Scientist: The target is a bacterial cysteine methyltransferase: MSSKSPIRSSAAGKGRLRKKGGDAFAERVLKIVKKIPRGKVLTYGQVATLAGLPRAARVVGGILFKLGPESRLPWQRVINAQGKISTYRVGSGARQRALLEEEGHRFDRSGAVDLKAVRWWPAPKVLKELGIERDLAAVIRLRLDW

The starting antibody Fv, with its heavy chain (HC) and light chain (LC) each numbered sequentially, is: VH: QVQLQQSGPGLVKPSGTLSLTCAVSGASISGGVYLSWVRQSPGRGLEWIGGIFSGVITYYSPSLKSRVTMSVDQPKNQFSLHLTSVTAADTAVYYCARIEQNNDYWGQGTLVTVSS VL: DIQLTQSPSSLSVSVGDRVTITCRASQARQFFLAWYQQKPGKAPKLLLYAGDFLGSGVPSRFSGSGSGTDFTLTISSLQPEDFATYYCQHFRFEIFFGGGTKVEIK

All structures and binding effects here come from computation, not measurement.

What does LC F31L+Y49E do?

Colleague: It brings a large predicted loss. F31, in CDR-L1, originally rests against the target's P54, L136, V139, I140 and L144, while framework Y49 lies against target R143. The candidate has no reliable pose. Removing both aromatic rings may weaken the packing, but neither substitution can be blamed individually.

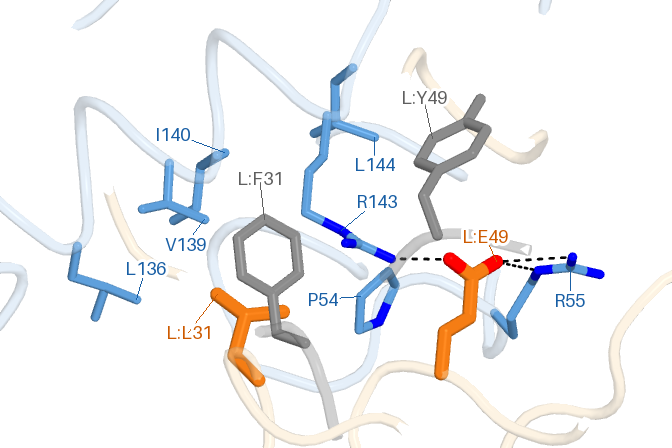
LC F31L+Y49E near target P54, L136, V139, I140, R143 and L144, with old side chains gray, new ones orange and target residues blue. In every panel, a dashed line is a polar contact in that particular model; some don't hold up in repeat predictions, and the text doesn't count them.

Scientist: What about HC Q101W, in CDR-H3?

Colleague: That is a large predicted loss. Q101 hydrogen-bonds through its backbone to the target's L142 and R143, and also leans on R143. With tryptophan, the antibody cannot be placed confidently, perhaps because the bulky ring crowds this close backbone approach.

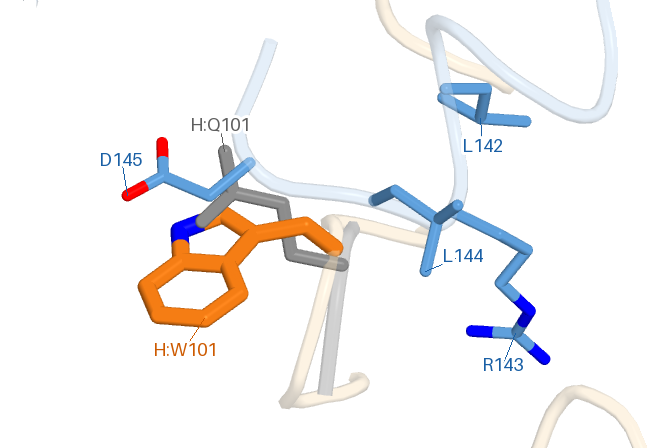
HC Q101W near target L142, R143, L144 and D145.

Scientist: And LC D52R, in CDR-L2?

Colleague: The predicted loss is large. D52 forms a salt bridge with target R55, and no dependable pose emerges once it is replaced. Arginine presumably turns attraction into repulsion. The starting antibody remains the best design so far.

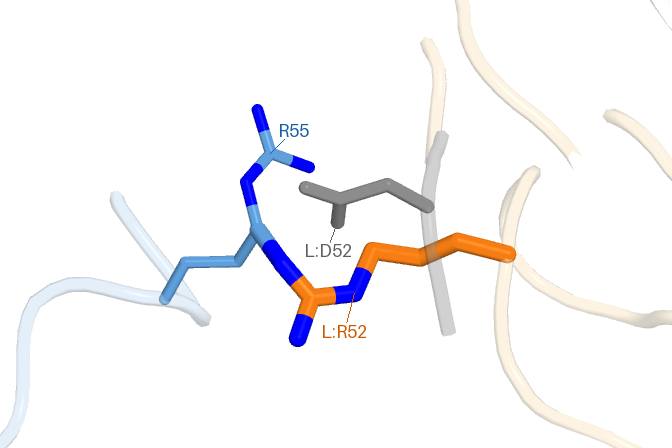
LC D52R near target R55.

Scientist: How does HC E100K, in CDR-H3, fare?

Colleague: It gives a predicted gain and is carried forward. Both side chains only graze target L142, and HC I99 loses its packing there, so direct contacts don't explain the result. A positive charge may be more comfortable near the target's acidic D145.

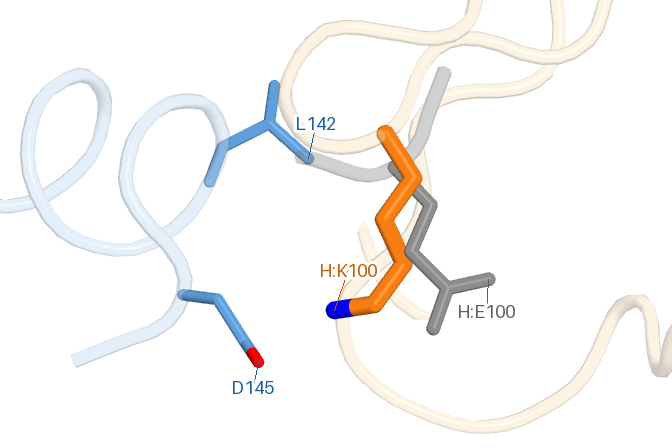
HC E100K near target L142 and D145.

Scientist: What happens with HC Y59K, in CDR-H2?

Colleague: A predicted gain follows, so this joins the best design so far. Neither residue touches the target consistently. Elsewhere, LC F91 picks up target R143 while LC F93 lets go of target V139, leaving the cause unclear.

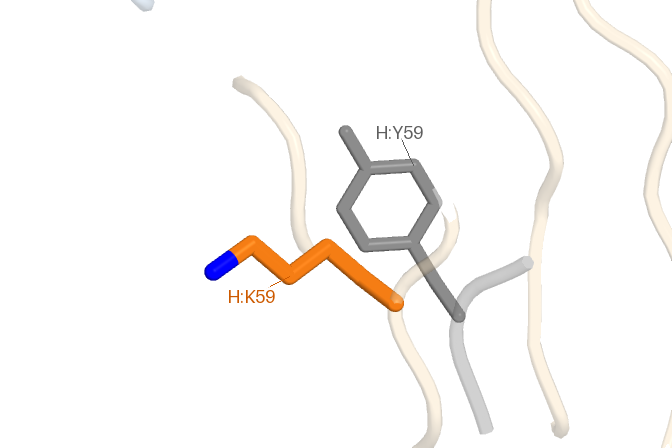
HC Y59K, with no target residue close enough to be drawn.

Scientist: Does HC G32N, in CDR-H1, make a difference?

Colleague: Predicted binding is about unchanged, and G32 stays. Glycine just brushes target L142, whereas asparagine lies against target R141 and hydrogen-bonds to its backbone. However, LC R92 loses its salt bridge to target E133, which may offset the new bond.

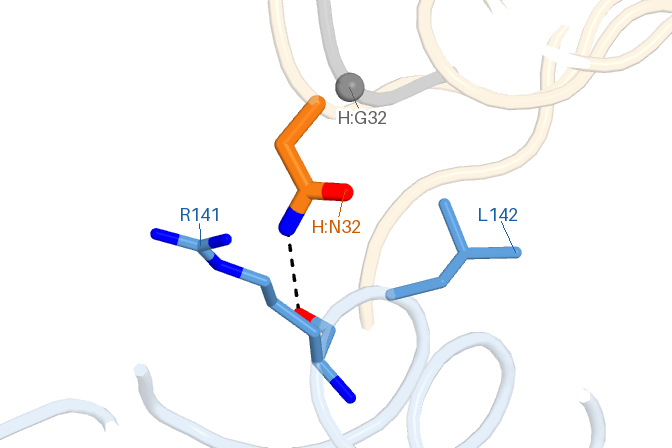
HC G32N near target R141 and L142.

Scientist: What comes of LC F53I, in CDR-L2?

Colleague: A predicted loss, so phenylalanine stays. Its ring covers the target's P54, R55 and L144, while isoleucine makes no lasting contact. LC F91 also leaves target R143. The shorter, branched side chain probably cannot replace a flat ring against proline and arginine.

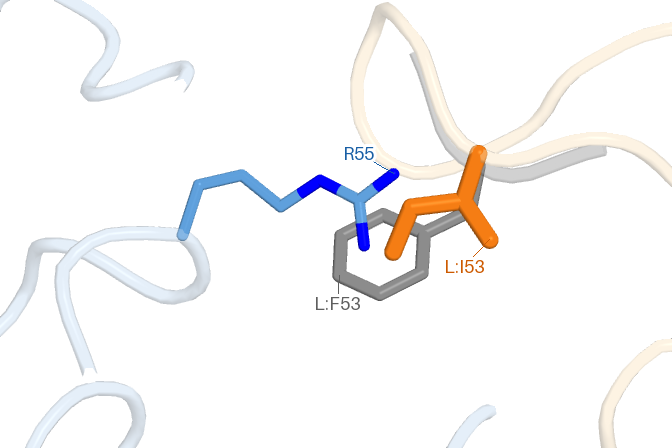
LC F53I near target R55, with the old binder laid onto the new pose.

Scientist: And LC F93L, in CDR-L3?

Colleague: There is essentially no predicted change, and it is not adopted. Phenylalanine touches the target's D135 and A138. Leucine keeps only A138, and LC F91 loses target R143. A smaller hydrophobic side chain seems sufficient here.

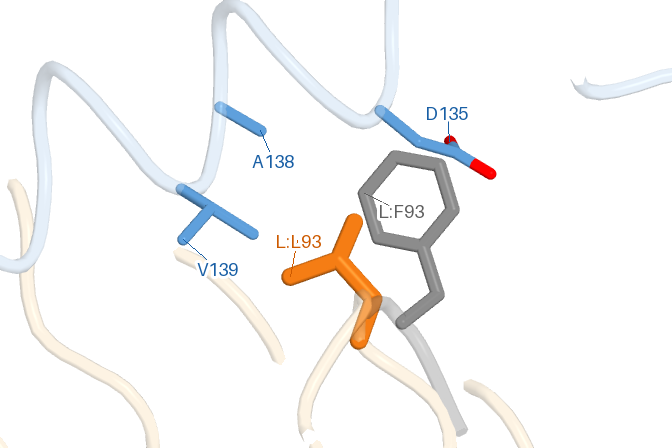
LC F93L near target D135, A138 and V139, with the old binder laid onto the new pose.

Scientist: What does HC K100M do?

Colleague: It causes a large predicted loss, so lysine stays. K100 hardly reaches target L142, yet methionine leaves no credible pose. Methionine is similarly long but neutral. Since lysine also outperforms glutamate, positive charge seems to matter, although the contacts don't show why.

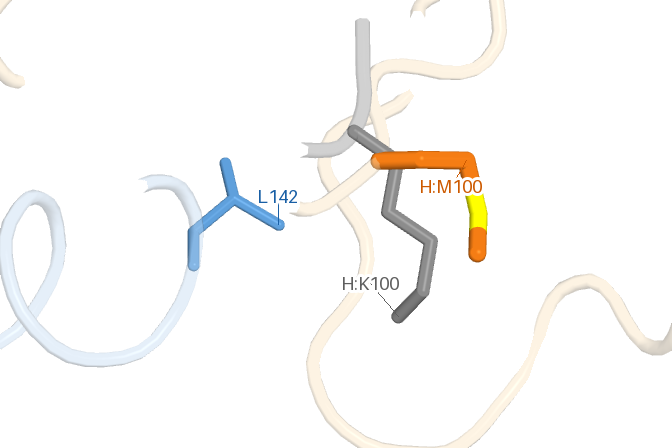
HC K100M near target L142.

Scientist: How about HC Q101G?

Colleague: This candidate shows a predicted gain and becomes the best design so far. Glycine gives up glutamine's packing on the target's R143 and D145 and its hydrogen bond to D145, but keeps the backbone bonds to target L142 and R143. HC K100 now forms a salt bridge with D145. LC F91 shifts from R143 to target V139, and LC R92 loses target E133. Considering tryptophan's result too, I infer that this position needs its backbone, and that less bulk gives the neighboring lysine room.

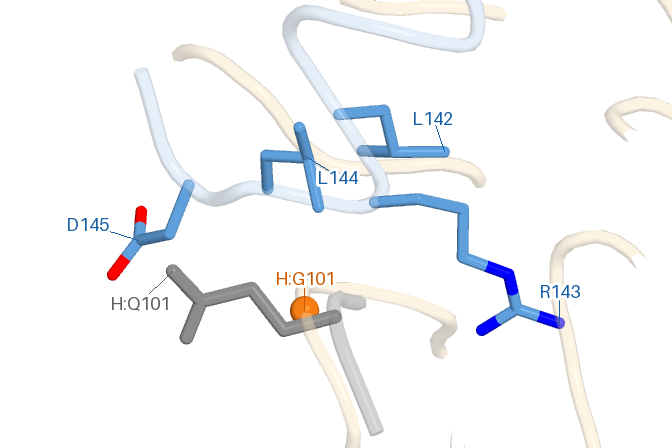
HC Q101G near target L142, R143, L144 and D145.

Scientist: What about HC G101Q + LC F53Y?

Colleague: Together they yield a predicted loss, and neither is kept. Glutamine retains the backbone bonds and again rests on the target's R143 and D145. Tyrosine touches target L144 instead of phenylalanine's partners, P54 and R55. LC R92 regains target E133, while LC F91 loses target V139. Undoing the glycine substitution could explain the loss alone, so tyrosine's effect is uncertain.

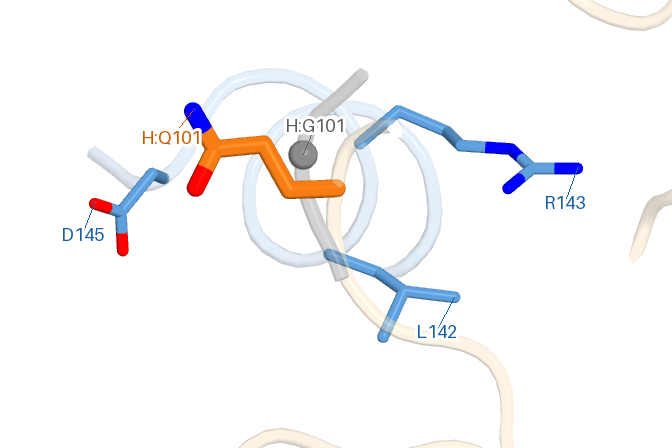
HC G101Q near target L142, R143 and D145.

Scientist: And HC N103R + LC Y49W?

Colleague: The pair produces a predicted gain, and both are carried forward. HC position 103, in CDR-H3, has no stable target contact before or after. At LC 49, tyrosine touches target R143, while tryptophan also reaches target L144. LC F91 regains R143 as well. The broader ring plausibly covers arginine and leucine better, but its contribution cannot be separated from N103R's.

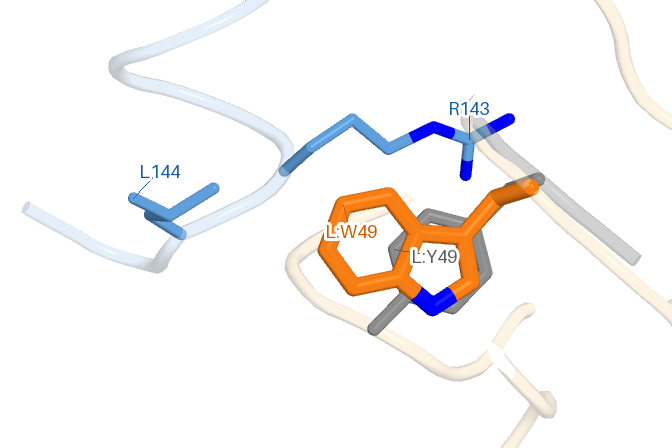
LC Y49W near target R143 and L144.

Scientist: How does HC V33D + LC F31I turn out?

Colleague: It is a large predicted loss, and both are dropped. HC position 33, in CDR-H1, only skims target L142 either way. LC F31 nestles among the target's T49, P54, L136, V139, I140, R143 and L144, whereas isoleucine keeps just L136 and I140. HC Y34 and I99 gain target L142, but HC F53 and LC F91 lose V139, and LC F32 loses target D135. Underfilling the pocket is a plausible cause, though aspartate beside a hydrophobic surface could also contribute.

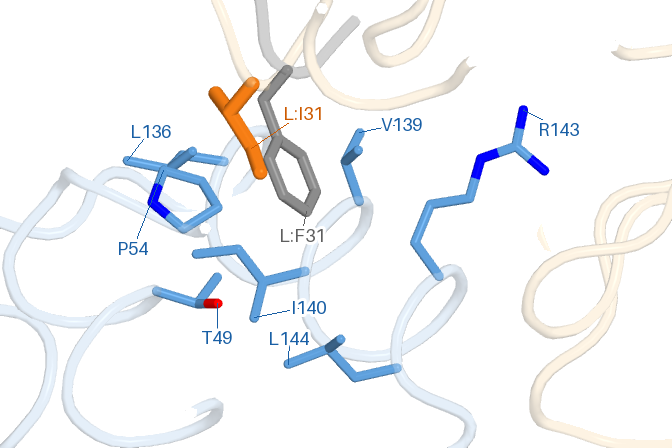
LC F31I near target T49, P54, L136, V139, I140, R143 and L144.

Scientist: What about HC F53Y, in CDR-H2?

Colleague: The result is a predicted loss, so phenylalanine remains. It sits against the target's A138, V139 and L142. Tyrosine adds a hydrogen bond to the A138 backbone but loses V139. The surrounding contacts of HC Y34 and I99 and LC F32 and F91 shift as in the previous candidate. Accommodating the hydroxyl may cost more hydrophobic packing than the bond repays.

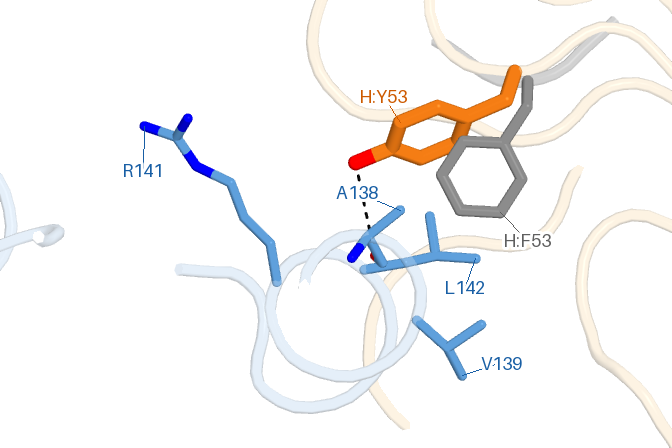
HC F53Y near target A138, V139, R141 and L142.

Scientist: And LC R92Y, in CDR-L3?

Colleague: That comes with a large predicted loss. Arginine forms a salt bridge with target D135. Tyrosine hydrogen-bonds to D135 and touches target V139, but LC F31 loses the target's L136, R143 and L144. The charge pair may help hold the light chain in place.

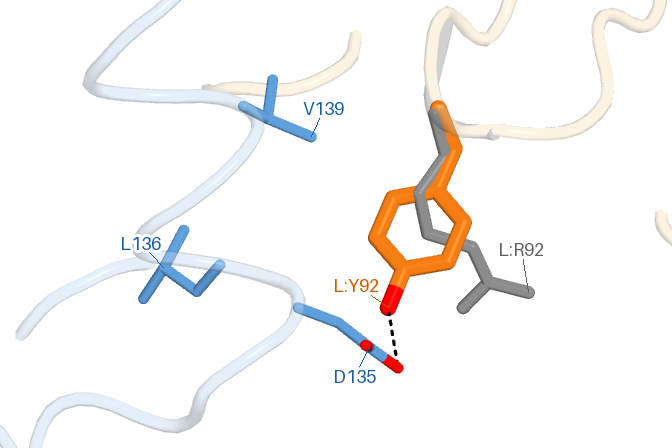
LC R92Y near target D135, L136 and V139, with the old binder laid onto the new pose.

Scientist: Which design is best overall?

Colleague: The one carrying HC Y59K+E100K+Q101G+N103R and LC Y49W. It shows a large predicted gain over the start, with a confidently modelled interface. Its sequence is: VH: QVQLQQSGPGLVKPSGTLSLTCAVSGASISGGVYLSWVRQSPGRGLEWIGGIFSGVITKYSPSLKSRVTMSVDQPKNQFSLHLTSVTAADTAVYYCARIKGNRDYWGQGTLVTVSS VL: DIQLTQSPSSLSVSVGDRVTITCRASQARQFFLAWYQQKPGKAPKLLLWAGDFLGSGVPSRFSGSGSGTDFTLTISSLQPEDFATYYCQHFRFEIFFGGGTKVEIK

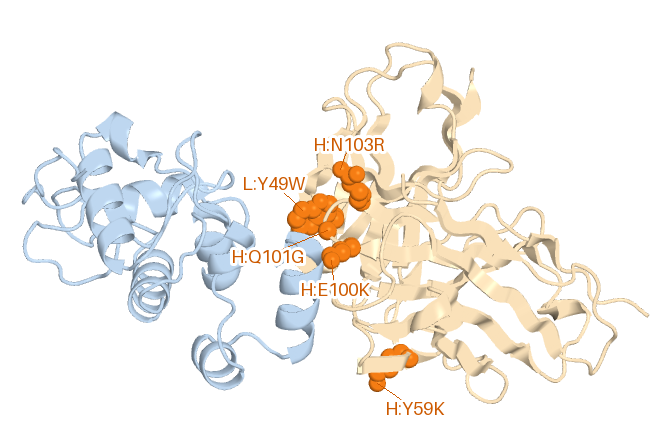
The whole final complex, with the target pale blue, the binder pale orange and side chains that differ from the start as orange spheres.

Scientist: So what does this target want from a binder?

Colleague: The predictions favor aromatic rings over the target's largely helical stretch from D135 to L144 and the nearby P54 and R55 loop. LC F31 fills the main pocket, supported by LC F32, W49, F53 and F91 and HC F53. LC 93 tolerates leucine.

Around that core, they favor complementary charges: LC D52 for target R55, LC R92 for target D135 and HC K100 for target D145. At HC 101 they favor glycine, with its backbone bonded to target L142.

They argue against reversing or removing those charges, adding bulk at HC 101, adding a hydroxyl at HC 53 or replacing the LC 53 ring with isoleucine. Shrinking LC F31 also looks unfavorable, although that evidence comes only from paired substitutions.